The surface that this nanobody covered on Cmr5, a CRISPR type III-B module-associated protein from the Terrabacteria group, was mostly helical: a hydrophobic patch bordered by lysine and arginine, with the C-terminal tail alongside. All structures and outcomes here were computed rather than measured, so experiments could disagree.

Target sequence: MSLVTRAQQDMKKALELVRSLENEDAEVKNIYGGLCHNFPILVRQSGLCQALAFSADKASGEGHRARAHQKLLEHVAAILGAKNALETVQGADAIGYMHHTRRVLSAWVYFKRFAASVLGVHTGGRDAGQ

Starting nanobody: DVQLVESGGGLVQAGGSLRLSCAASGFTSSGLFEYWGRQAPGKGREWVSGIFPDDGETAYASSVKGRFTISRDNAKNTLYLQMNNLKPEDTALYYCARLVEDGTDLVTYWGQGTQVTVSS

Backbone model:
């Protein structure tokens, strides 16, 4: 059996989670792709807890945007190994909060790439060979 | 210089099979994720199938699952797509792509593509 690093585990989990949206409504996929781009920016600018709270507020509504935010929150929870992302981050001490933030930012590089490649939506990634 | 070159496309009747190859040159290692995509005339790009070279785990778009098989020859650094039971809607330019670490960034390389045309 091969040994798999934490980054490889997160990359494979990101692919699985993004693939789960393959059959979603096109508008949900488009919004989700935009969230994959913007979420890590908001985390860097305002902190992980603020970014999750923003998405939780949007997820409480109805329609395609709410569903996209619900999926984002579910996917963050999955990366953190948690039942609820916001509650887990709110309950973390300073060291734990820092580790959650680093884990999420590292994983979201893969989410952004896979949203573009698998769902066919624009996320503003870097490409070569064209 | 790195390069991905697809081959094996062509004209085939519905129900037929083709095997695509993607030869990689100039890369110092396998990619983190290697995949096939396709683009039909007048449509956006569609992901088809991917493989993780580290452990061989594969994934497929629902539209091709059960009909297409992705594989990799590590010694030749070549990616394959076996396409069976082809349908006219599979007609597209098929390209391979590779997600690679470049310093602190992730970069996607892709080839020029090989045309697959499936006649009814």
């Amino acid at each position: 059996m091969s040994l798999v690093t934490r980054a490889q585990q997160d990359m494979k989990k990101a692919l699985e989670l993004v693939r789960s949206l393959e059959n979603e409504d096109a508008e949900v996929k488009n919004i989700y792709g935009g969230l994959c781009h913007n979420f890590p920016i908001l985390v860097r600018q305002s902190g992980l807890c603020q970014a999750l709270a923003f998405s939780a507020d949007k997820a409480s509504g109805e329609g395609h945007r709410a569903r996209a935010h619900q999926k984002l929150l579910e996917h963050v929870a999955a990366i953190l190994g948690a039942k609820n992302a916001l509650e887990t981050v709110q309950g973390a001490d300073a060291i734990g909060y820092m580790h959650h933030t680093r884990r999420v930012l590292s994983a979201w590089v893969y989410f952004k790439r896979f949203a573009a490649s698998v769902l066919g939506v624009h996320t503003g990634g870097r490409d070569a060979g064209q | 210089d790195v390069q991905l070159v697809e081959s094996g496309g062509g004209l085939v009747q519905a129900g037929g099979s083709l095997r695509l190859s993607c030869a990689a040159s100039g890369f110092t290692s396998s990619g983190l994720f290697e995949y096939w995509g396709r683009q039909a005339p007048g449509k956006g790009r569609e992901w088809v199938s991917g493989i993780f070279p580290d452990d061989g785990e594969t994934a497929y778009a629902s539209s091709v699952k059960g009909r297409f098989t992705i594989s990799r020859d590590n010694a030749k650094n070549t990616l394959y797509l076996q396409m069976n039971n082809l349908k006219p809607e599979d007609t597209a330019l098929y390209y391979c792509a590779r997600l690679v670490e470049d310093g602190t960034d992730l970069v996607t390389y892709w080839g020029q593509g090989t045309q697959v045309t499936v006649s009814s």

Numbering runs sequentially along each chain, without an antibody scheme. At the start, the binder's CDR1 and CDR2 covered target Met11, Leu15 and Phe114, while CDR3 lay across target Val109, Tyr110 and Arg113 and reached the tail. Each step was made on the running best, initially the starting design, and only improvements were carried forward.

The first step was p.Phe33Tyr in CDR1, and neither the variant nor the running best was predicted to be the better binder. Both rings rested against target Leu15 and Phe114, so the hydroxyl seemed to be accommodated without adding anything.

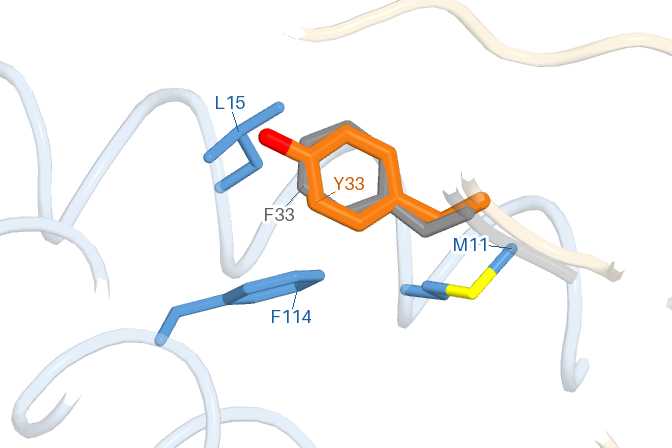
The p.Phe33Tyr site with target Met11, Leu15 and Phe114, showing the old side chain in gray, the new one in orange and target residues in blue. These views use one predicted model apiece and draw its polar contacts as dashes; the text follows the consensus of the predictions, so the two can differ.

For p.Leu106Pro in CDR3, the computed outcome was a wash. Proline kept the contacts with target Val109 and Tyr110 and the backbone hydrogen bond to Arg113, though it no longer packed against that arginine. Binder Trp47 left target Ser117, and binder Asp105 lost its salt bridge to target Arg126, at no evident cost.

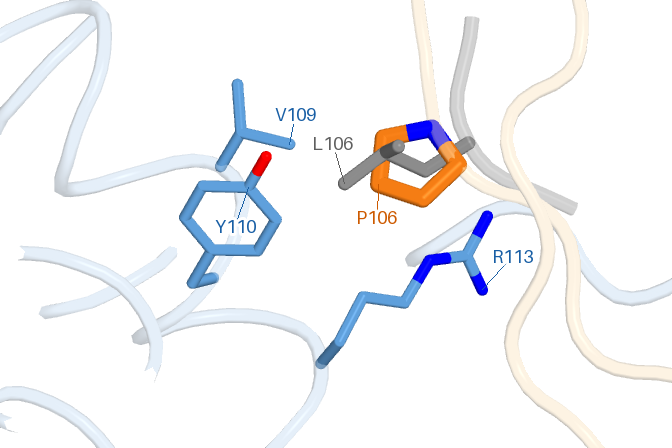
The p.Leu106Pro site with target Val109, Tyr110 and Arg113.

Modelled binding of p.Phe52Ala, in CDR2, showed a large loss relative to the running best. The phenylalanine had spanned target Met11, Lys12 and Leu15, and the variant could not be placed reliably. A methyl group was probably too small to cover that surface.

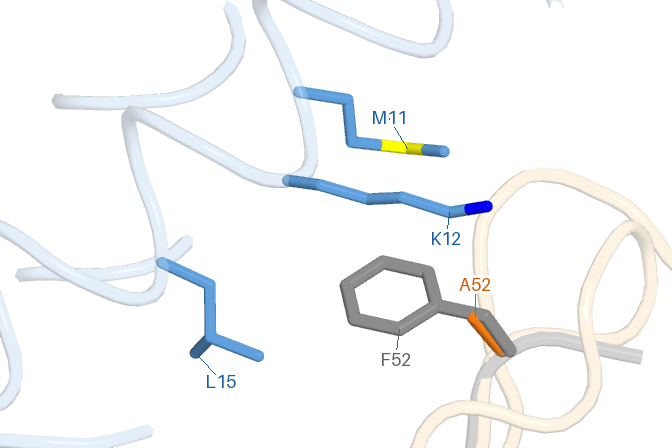
The p.Phe52Ala variant laid onto the earlier pose, with target Met11, Lys12 and Leu15.

The p.Leu106Glu variant was expected to bind far more weakly than the running best. It found no convincing pose. Despite the nearby target Arg113, a carboxylate presumably suited the nonpolar contact with Val109 and Tyr110 much less than leucine or proline did.

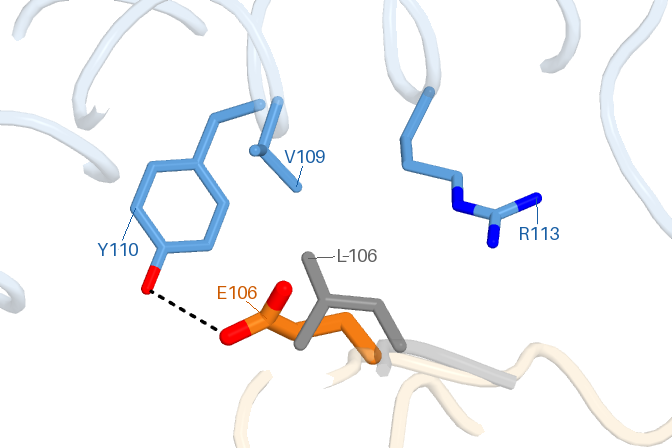
The p.Leu106Glu site with target Val109, Tyr110 and Arg113.

Predicted affinity after p.Phe52Tyr with p.Asp55Trp, both in CDR2, turned out much lower. The pair added a hydroxyl to the ring over target Met11 and Leu15 and removed an acid paired with target Lys12. With no dependable pose, either substitution could have been responsible.

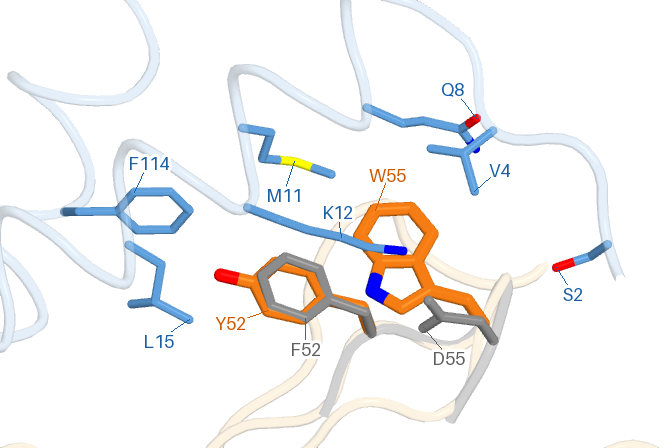
The p.Phe52Tyr and p.Asp55Trp variant laid onto the earlier pose, with target residues including Gln8, Met11, Lys12 and Leu15.

Between p.Asp105Phe in CDR3 and the running best, the better predicted binder was the running best. The aspartate had paired with target Arg126, and the variant's placement was uncertain. That bridge had vanished harmlessly with p.Leu106Pro, so the bulky ring or the loss of negative charge near a basic surface may have mattered more.

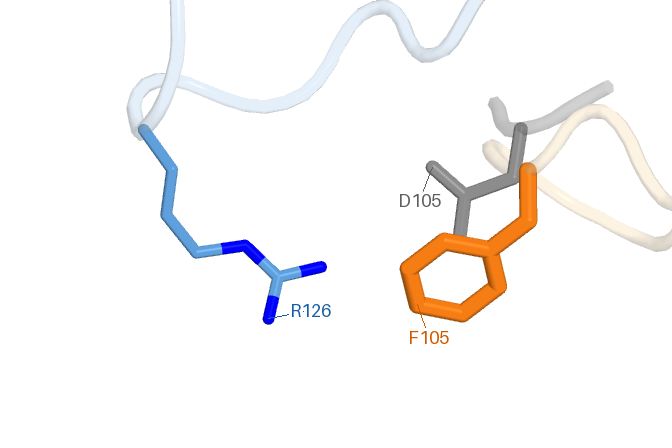
The p.Asp105Phe site with target Arg126.

For p.Phe52Asp in CDR2 with p.Thr108Ser in CDR3, the computed outcome was a large loss. No reliable complex emerged. Binder Thr108 had bonded to target Ala128 backbone to backbone, which serine could also do, so suspicion fell on the charge replacing the ring at 52, although the step did not isolate it.

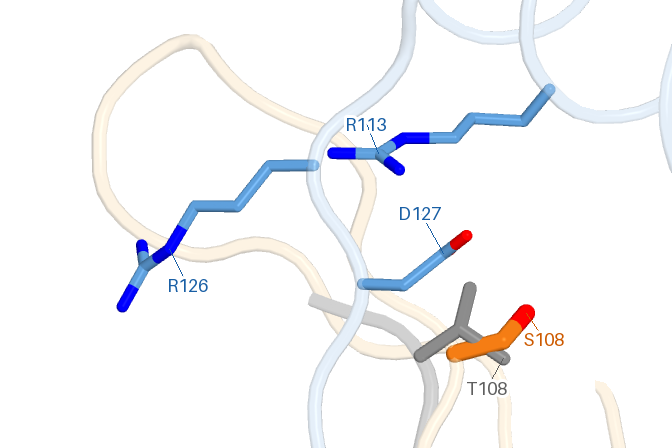
The p.Thr108Ser site laid onto the earlier pose, with target Arg113, Arg126 and Asp127.

Modelled binding of p.Tyr109Arg, in CDR3, came out level with the running best. The tyrosine had leaned on target Ala128, whereas arginine found no lasting partner, and binder Asp105 again parted from target Arg126. These tail contacts appeared to be worth little.

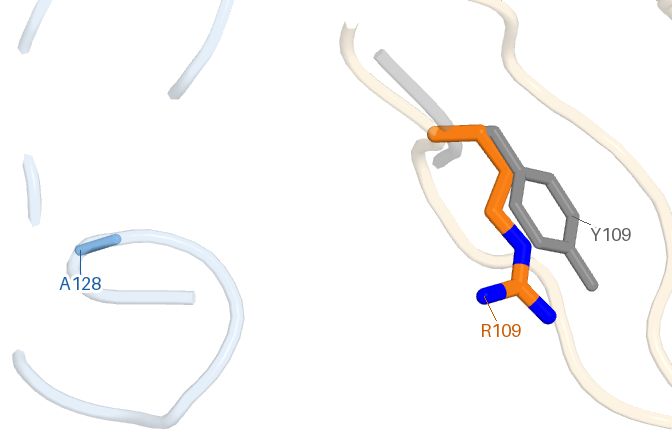
The p.Tyr109Arg site with target Ala128.

The p.Leu106Val variant was expected to bind on a par with the running best. Like proline, valine held target Val109 and Tyr110 and the backbone bond to Arg113. Packing on that arginine from binder positions 99 and 106 lapsed, as did binder Asp105's salt bridge, but a smaller nonpolar residue apparently sufficed.

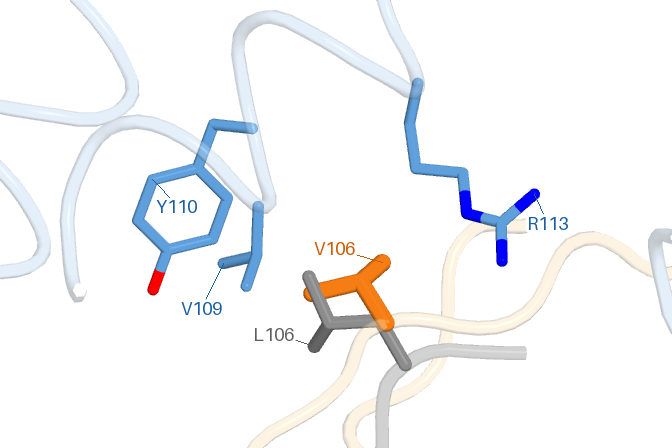
The p.Leu106Val site with target Val109, Tyr110 and Arg113.

Predicted affinity following p.Phe52Tyr with p.Tyr109Asn was lower. The original rings had met the target's Met11 patch and Ala128 respectively, and the variant's pose was unresolved. Since binder position 109 had tolerated arginine and both variants with Tyr52 had lost ground, the hydroxyl was the likelier cause, though it was not tested alone.

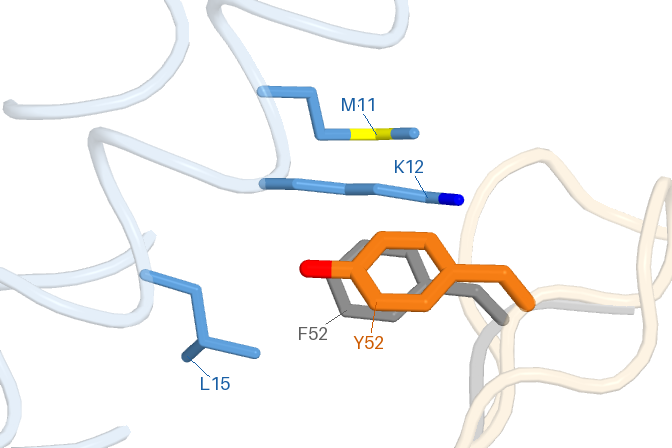
The p.Phe52Tyr site with target Met11, Lys12 and Leu15.

Of p.Phe33Arg and the running best, the better predicted binder was the running best, by far. The variant had no trustworthy pose. Target Leu15 and Phe114 had accepted either aromatic ring, and probably offered a poor home for a flexible, charged side chain.

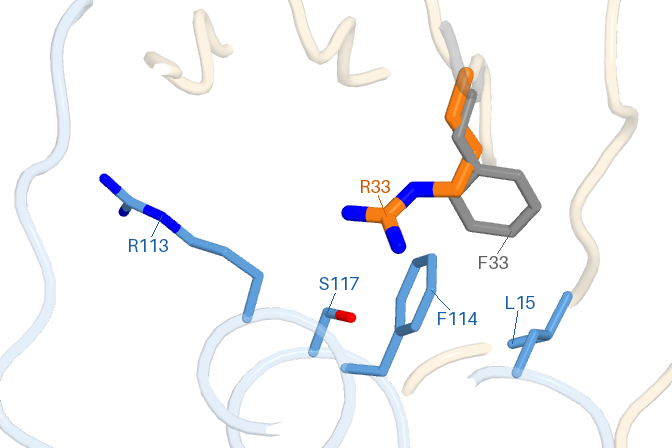
The p.Phe33Arg variant laid onto the earlier pose, with target Leu15, Arg113, Phe114 and Ser117.

For p.Leu32Val in CDR1 with p.Asp105Asn in CDR3, the computed outcome was a heavy loss. Valine may have fallen short of target Met11, which leucine had touched, while asparagine removed the charge facing target Arg126. No clear pose emerged, and the two effects could not be separated.

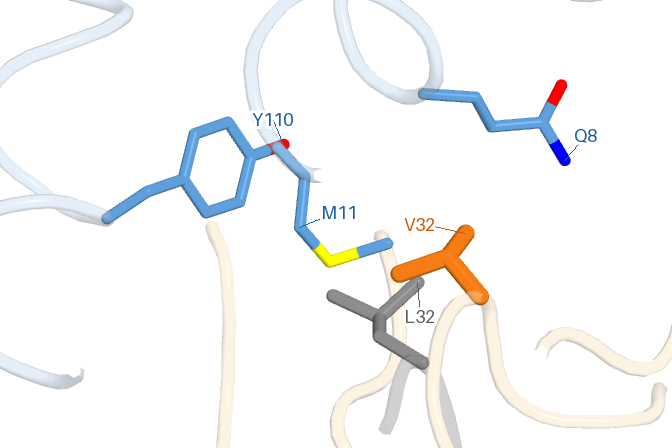
The p.Leu32Val site with target Gln8, Met11 and Tyr110.

Modelled binding of p.Leu32Trp with p.Phe33Val fell far below the running best. The pair put more bulk against target Met11 and less against Leu15 and Phe114. Either could have spoiled the fit of CDR1, and the variant could not be positioned with confidence. Hydrophobicity alone was apparently not enough.

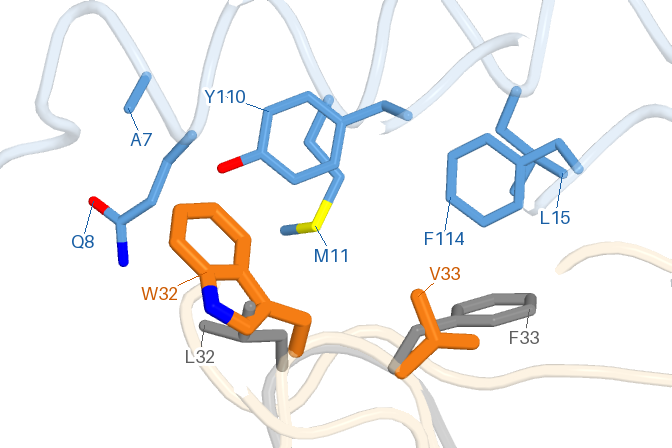
The p.Leu32Trp and p.Phe33Val variant laid onto the earlier pose, with target residues including Met11, Leu15 and Phe114.

The p.Glu101Arg variant, altered in CDR3, was expected to bind more strongly and became the running best. Glutamate had only grazed target Tyr110, whereas arginine hydrogen-bonded to it, plausibly thanks to its longer reach. Binder Leu4 also gained a backbone hydrogen bond to target Gln130, while binder Asp105 released target Arg126.

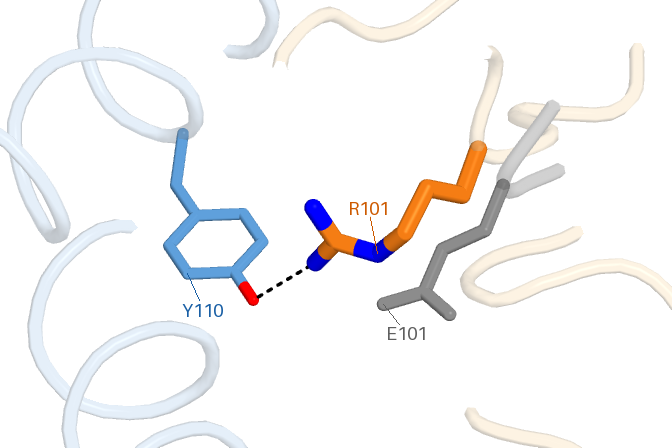
The p.Glu101Arg site with target Tyr110.

Predicted affinity after adding p.Thr108Asp turned out higher, and this substitution was kept too. The backbone bond to target Ala128 gave way to a salt bridge with target Arg113. Binder Leu4 and Val107 lost their tail contacts, and binder Leu106 its backbone bond to Arg113. Pairing an acid with that helical arginine seemed to outweigh these losses.

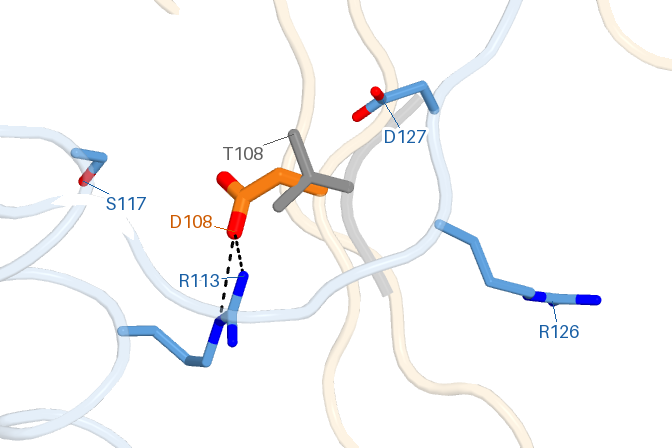
The p.Thr108Asp site with target Arg113, Ser117, Arg126 and Asp127.

Between p.Asp102Glu in CDR3 and the running best, neither was predicted to bind better, so aspartate stayed. It had formed a salt bridge with target Arg126, while glutamate made no persistent contact, again suggesting that the tail contributed little.

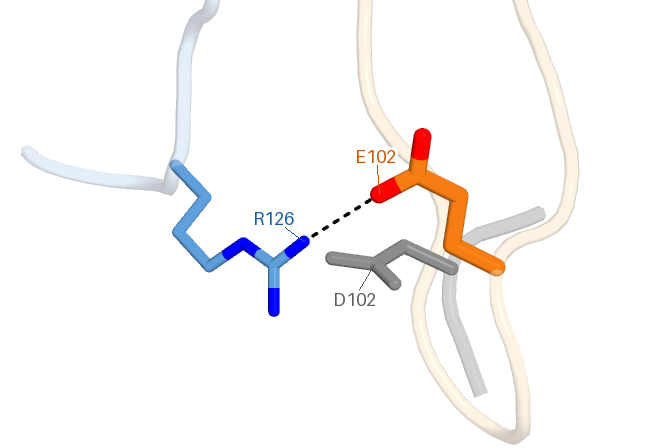
The p.Asp102Glu site with target Arg126.

For p.Asp54Lys in CDR2 with p.Leu99Tyr in CDR3, the computed outcome was a gain, and both were carried forward. Binder Asp54 had hydrogen-bonded to target Gln8 and paired with Lys12, but lysine merely brushed target Val4 and Gln8. Binder Tyr99 kept leucine's packing against target Arg113 and Phe114, extended it to Ser117, and hydrogen-bonded to Ser117 and the Arg113 backbone. The pose shifted: binder Arg101 settled against target Tyr110, binder Asp105 replaced Asp108 as the partner of target Arg113, and binder Leu106 regained its backbone bond. The contacts pointed to the tyrosine, but neither substitution was tested alone.

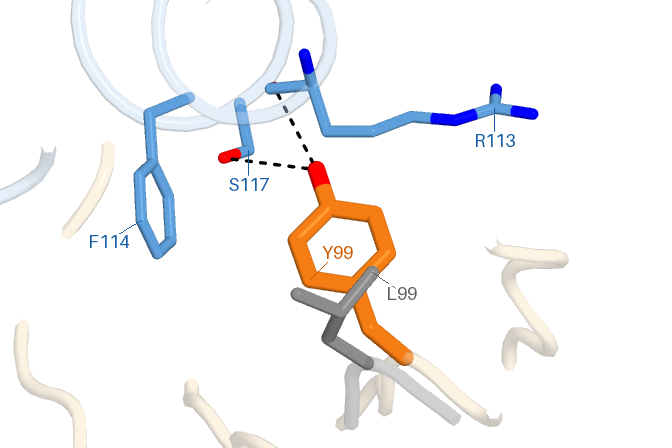
The p.Leu99Tyr site with target Arg113, Phe114 and Ser117.

The best design overall carried p.Asp54Lys, p.Leu99Tyr, p.Glu101Arg and p.Thr108Asp. It ranked far above the start in predicted binding, with a confidently modelled interface.

Final sequence: DVQLVESGGGLVQAGGSLRLSCAASGFTSSGLFEYWGRQAPGKGREWVSGIFPKDGETAYASSVKGRFTISRDNAKNTLYLQMNNLKPEDTALYYCARYVRDGTDLVDYWGQGTQVTVSS

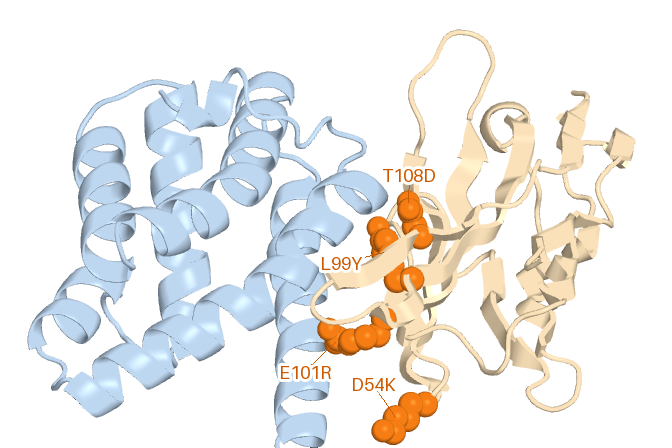
The whole final complex, with the target pale blue, the binder pale orange and the side chains that differ from the start as orange spheres.

The predictions favored a binder that held the target's helices, with tail contacts largely dispensable. Over target Met11, Leu15 and Phe114, they preferred phenylalanine at binder position 52 and phenylalanine or tyrosine at 33. Binder Leu32 and Asp55, facing target Met11 and Lys12, seemed worth keeping, though each was changed only in a pair. Against target Val109 and Tyr110, binder position 106 needed a nonpolar residue, whether leucine, valine or proline.

Around that core, they favored binder Arg101 reaching target Tyr110, acids at binder 105 and 108 available to target Arg113, and binder Tyr99 beside target Ser117, at least in the company of binder Lys54. They argued against charge at binder positions 33, 52 and 106, against shrinking the rings on the hydrophobic patch, and against replacing the acid at 105 with a bulky hydrophobic residue.